User: The target is a RelE/ParE family toxin of a type II toxin-antitoxin system, from Bacteroidota: MKREVVITPLAFYEIENLFEFLVLKWNHKVKTKFSNKLNDIINLIADDPEMFPVSNKSRRIRKCVISKQSILFYKFNDKHIVILSLFDTRQDPNKINKIK

The starting minibinder is: MRKSKEEERREVKEALRRFKRARREGTPEEQREALMRLQEVVPYYISYKPLKSLTKEEKVELMIRHIEKLAQ

Where does it sit?

Advisor: It lies along the target's E4 to I7 strand and, past T8, the following helix, which presents P9, L10, F12 and Y13 beside the acidic E14, E16 and E20. All structures and binding effects here are model predictions, so experiments could show otherwise.

User: Good or bad for binding: L35W with I46F?

Advisor: Bad, by prediction. The binder's L35 rests on target P9 and Y13, while its loop residue I46 pairs backbones with target I7 and touches I7 and P9. The variant has no reliable pose, perhaps because the rings crowd these contacts. The start remains the parent sequence.

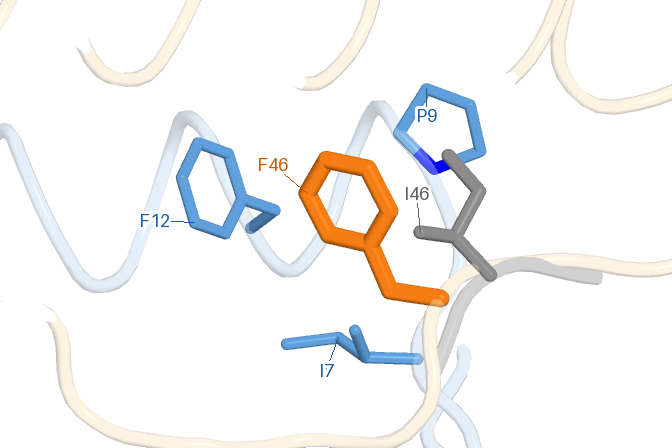
I46F near target I7, P9 and F12, with the old side chain gray, the new one orange and target residues blue. Dashes in these pictures mark polar contacts in a single prediction; the text follows the consensus of the predictions, so the two can differ.

User: After L35W and Y48E, does the binder bind more or less avidly?

Advisor: Less avidly, the model suggests, and its placement becomes uncertain. Besides enlarging binder position 35, this puts a charge where binder Y48 covers the nonpolar target I7. Either swap could be responsible.

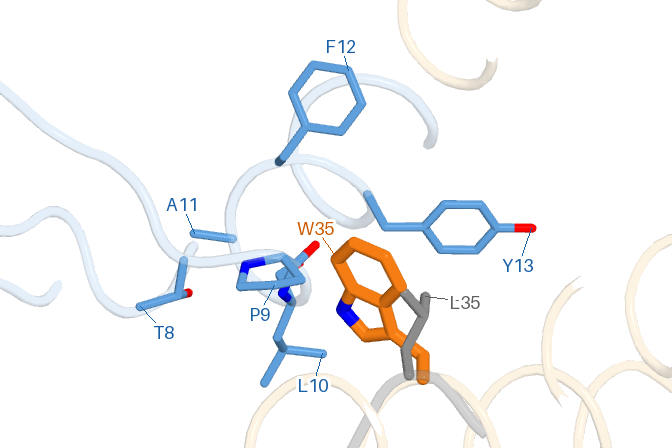
L35W, overlaid on the parent's pose, with target P9, L10 and Y13.

User: Are R32K, Q39K, I46F and I64K likely to hurt the interaction?

Advisor: Yes, they are predicted to hurt it. In the parent, binder R32 forms a salt bridge with target E14, and binder Q39 hydrogen-bonds to target T8 and the L10 backbone. Binder I46 holds the strand, while I64 makes no lasting contact. With no settled pose, the swaps cannot be separated.

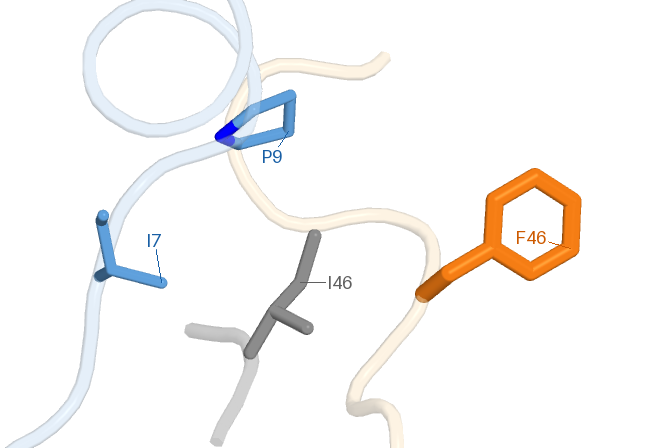
I46F, overlaid on the parent's pose, with target I7 and P9.

User: Are I46E and K56E good or bad for binding?

Advisor: Bad, in the model, which cannot place the variant firmly. Binder K56, on helix 4, lies against target E16, hydrogen-bonds to N17 and pairs with E20. Glutamate there would probably be repelled, and at binder position 46 it brings charge to a nonpolar contact.

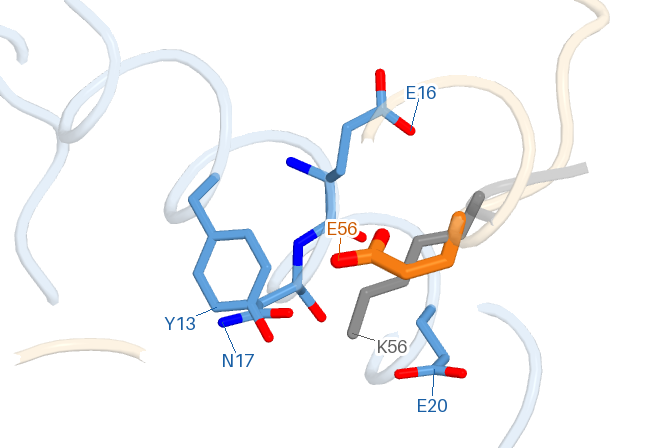
K56E, overlaid on the parent's pose, with target E16, N17 and E20.

User: With Q31I and L35Q, is binding more or less avid?

Advisor: Predicted binding is less avid, with no dependable pose. Isoleucine cannot make binder Q31's hydrogen bond to target Y13, and glutamine is probably a poorer cover than binder L35 for target P9 and Y13.

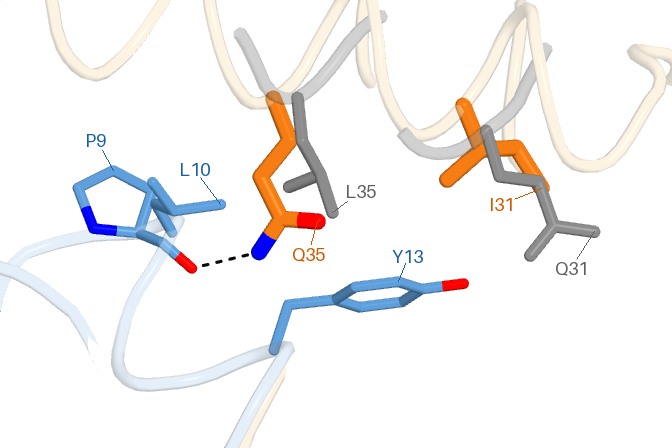
L35Q and Q31I beside target P9, L10 and Y13.

User: Would F19Y with I67R harm the interaction?

Advisor: Yes, harm is expected. Binder F19, on helix 1, leans on target Y13, whereas binder I67, on helix 4, has no regular partner on the target. Added polarity might disturb the binder's own packing, but the pose is too uncertain to tell.

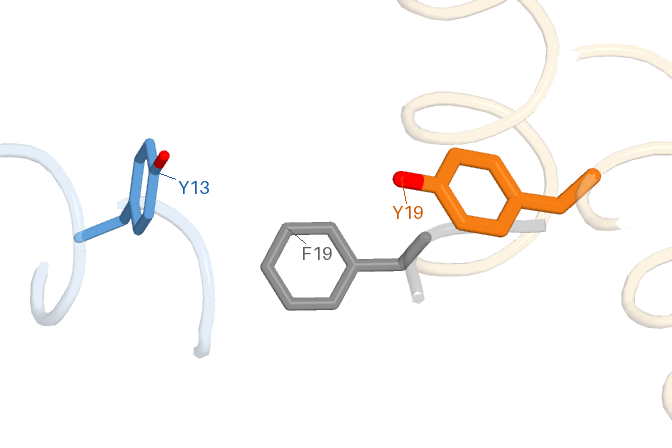
F19Y, overlaid on the parent's pose, beside target Y13.

User: Good or bad: Q39H plus Y48W?

Advisor: Bad for predicted binding, and no clear arrangement emerges. Histidine may miss the hydrogen bonds binder Q39 makes to target T8 and L10, and tryptophan may fit against target I7 less well than binder Y48.

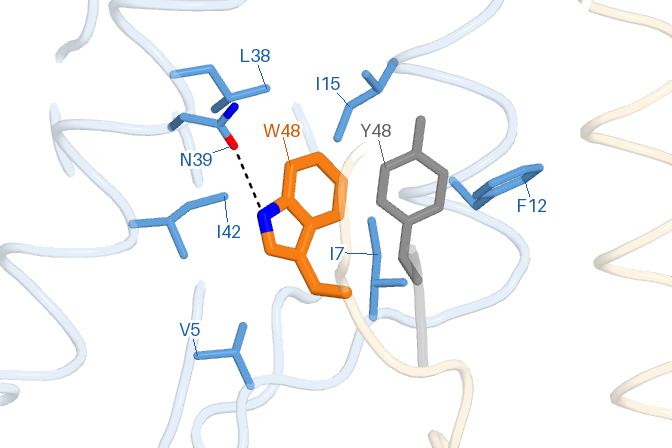
Y48W with target residues including V5, I7, F12 and I42.

User: Do Q39I and I46N make it bind more or less avidly?

Advisor: Less avidly, according to the prediction. Binder position 39 gives up its hydrogen-bonding amide, while position 46 gains one beside the nonpolar target I7 and P9. Both look like mismatches, though the new contacts are unresolved.

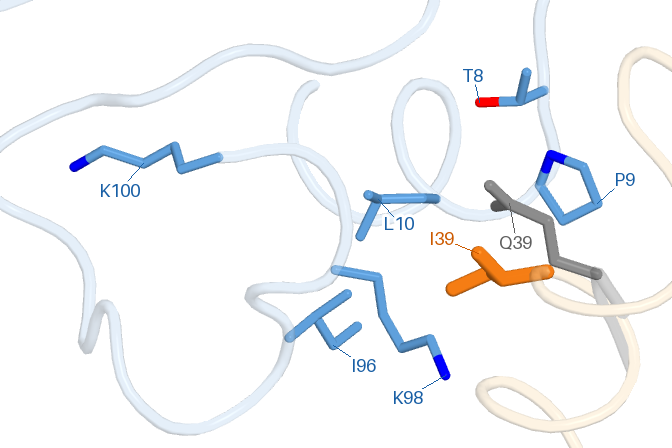
Q39I near target T8, P9 and L10.

User: Are E40G and Y45F likely to hurt?

Advisor: No, the modelled interaction stays about the same. Binder position 40 has no steady target contact either way. In the binder's loop, F45 keeps the tyrosine's contacts with target V6, T8 and V82 and adds I7, so the hydroxyl appears dispensable. The parent sequence stays.

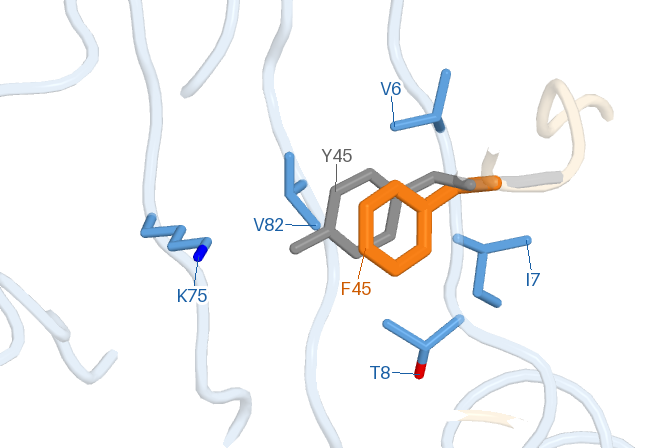
Y45F against target V6, I7, T8 and V82.

User: Is Q39E with A71L good or bad for binding?

Advisor: Bad, as computed, with the docking left in doubt. Glutamate resembles binder Q39 in shape but cannot donate a hydrogen bond, which may matter beside target T8 and L10. Binder A71 has no consistent target contact, though an indirect effect of leucine is possible.

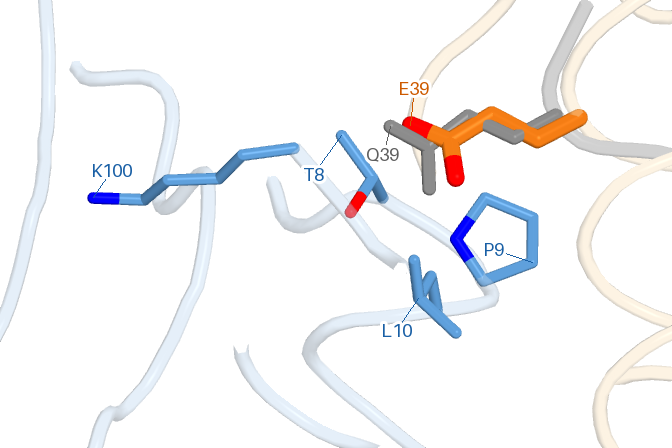
Q39E near target T8, P9 and L10.

User: After Q31V and Y45G, is binding more or less avid?

Advisor: Apparently neither; predicted binding looks unchanged. Binder V31 packs against target Y13 in place of the hydrogen bond, and binder G45 only grazes target V6, I7 and T8. Binder Y44 picks up target H80, while binder Q39 loses target P9 and its bond to the L10 backbone. New contacts may offset the losses. Neither swap is kept.

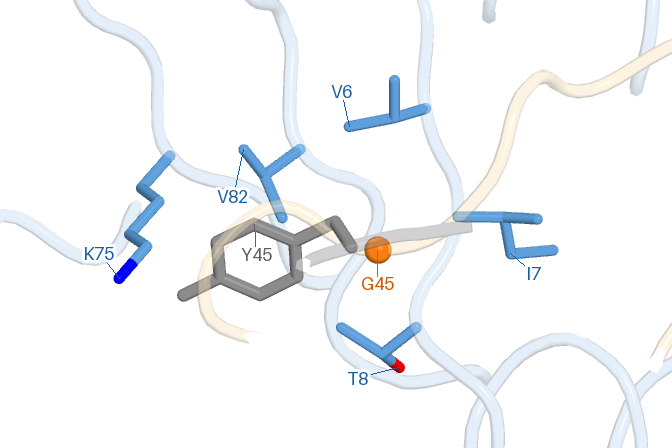
Y45G near target V6, I7, T8 and V82.

User: Should L35G with Y45D hurt the interaction?

Advisor: Yes, the model says it likely does, and offers no trustworthy pose. Glycine removes binder L35's cover over target P9 and Y13. Losing the binder's ring at 45 is tolerated in the Y45G variant, so suspicion falls on the missing leucine or the new charge beside target V6 and V82.

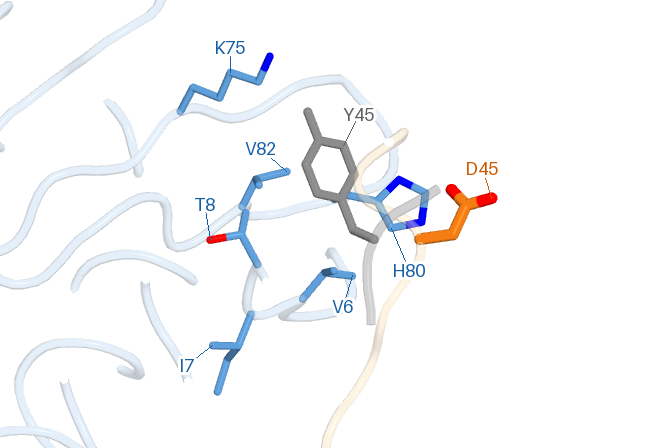
Y45D near target V6, T8, K75 and V82.

User: Good or bad for binding: Y48F and K59L?

Advisor: The prediction is bad. Binder Y48, against target I7, loses its hydroxyl. Binder K59, which lies on target F12 and forms a salt bridge with E16, loses its charge. The variant's position is unclear, so neither loss can be singled out.

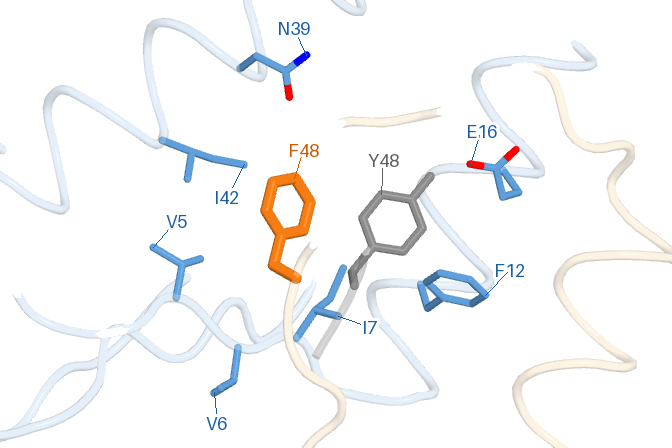
Y48F with target residues including V5, I7, N39 and I42.

User: Does the binder hold on more or less avidly with L51A and K52Q?

Advisor: More avidly, the model indicates. Neither of these helix 3 residues steadily touches the target in the parent, but binder Q52 now hydrogen-bonds to target K31, which a lysine would tend to repel. Binder A51 still makes no contact, while binder R32 gains target L10 and binder I46 gains target F12, suggesting closer seating. This becomes the parent sequence.

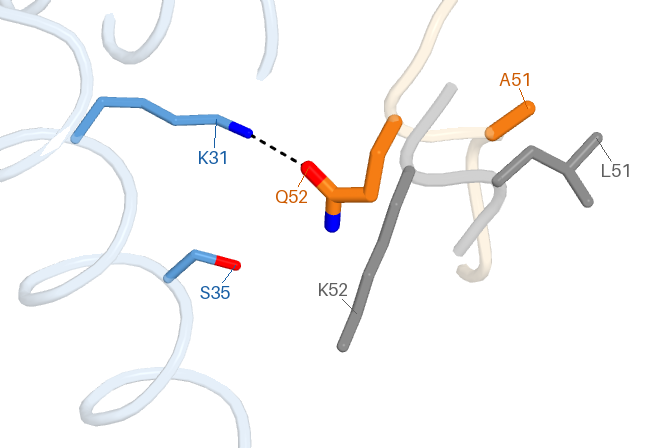
K52Q and L51A with target K31 and S35.

User: Is P28K with K59V likely to hurt the interaction?

Advisor: No, it is predicted to help greatly. Binder P28, on helix 2, only brushes target K95, whereas K28 forms a salt bridge with target E20. Binder V59 gives up the bridge to target E16 and sits on P9 and F12, a nonpolar patch that plausibly suits a compact side chain.

The pose shifts too. Binder M36, Y48 and A51 gain target L10, V5 and F12 respectively, while binder F19 leaves target Y13 and binder I46 stops packing against target I7 and F12. The credit belongs to the pair, and both swaps join the parent sequence.

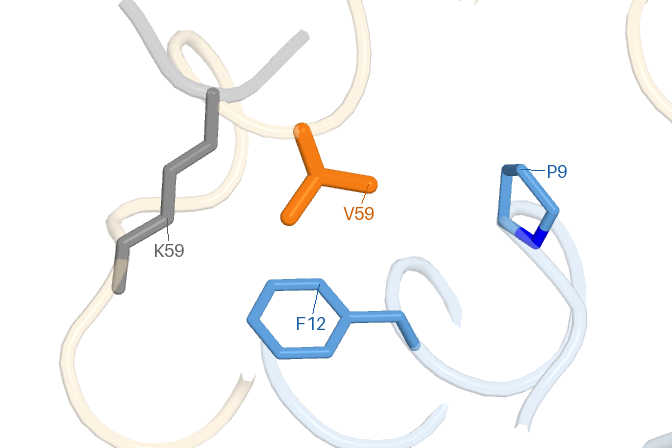
K59V with target P9 and F12, the old binder overlaid on the new pose.

User: Are M36E, Y44F, M63Y and I67V good or bad together?

Advisor: Good, by prediction, and all are kept. Binder E36 touches target L10 as the methionine does, binder F44 and Y63 stay on target P9, and binder V67 remains out of contact. Binder I46 regains its packing on target I7. Aromatic rings often suit proline, but such similar contacts do not clearly explain the gain.

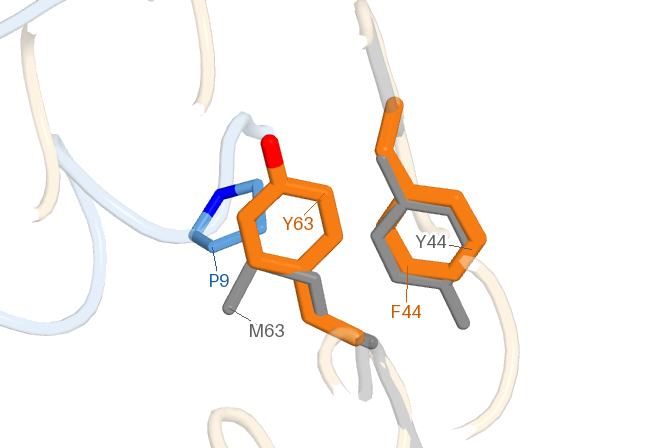
Y44F and M63Y beside target P9.

User: Which design is best overall?

Advisor: That one, with a confidently modelled interface and predicted binding far better than the start's. It carries P28K, M36E, Y44F, L51A, K52Q, K59V, M63Y and I67V: MRKSKEEERREVKEALRRFKRARREGTKEEQREALERLQEVVPFYISYKPAQSLTKEEVVELYIRHVEKLAQ

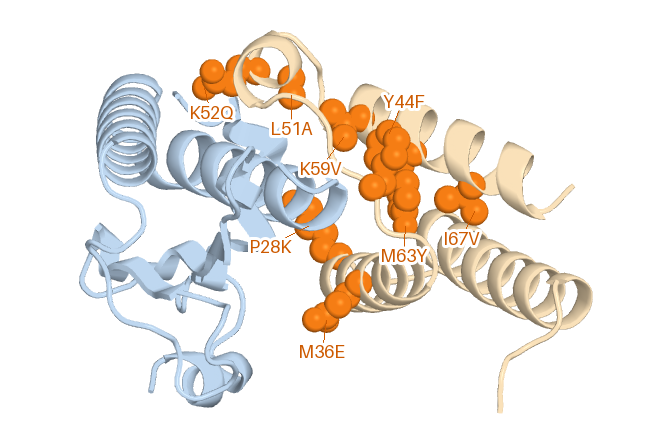
The final complex, with the target pale blue, the binder pale orange and side chains that differ from the start as orange spheres.

User: What does this target want from a binder?

Advisor: The predictions favor nonpolar cover around target P9, F12 and Y13, supplied by binder L35, F44, A51, V59 and Y63. Along the target's strand, they favor binder I46 and Y48, which in the final model pair backbones with I7 and V5 and add side-chain packing. Binder Y48 and Q52 also hydrogen-bond to target N39 there, and binder Q39 to the target's L10 backbone.

Positive side chains suit the target's acidic helix: binder K28 and K56 meet E20, and binder R32 meets E14. Binder positions 31 and 45 look more forgiving, accepting valine and glycine together.

The predictions argue against an acid at binder position 56 and against replacing binder L35, Q39, I46 or Y48, since every variant that does so fares worse. Those swaps always come with others, so each individual preference remains an inference.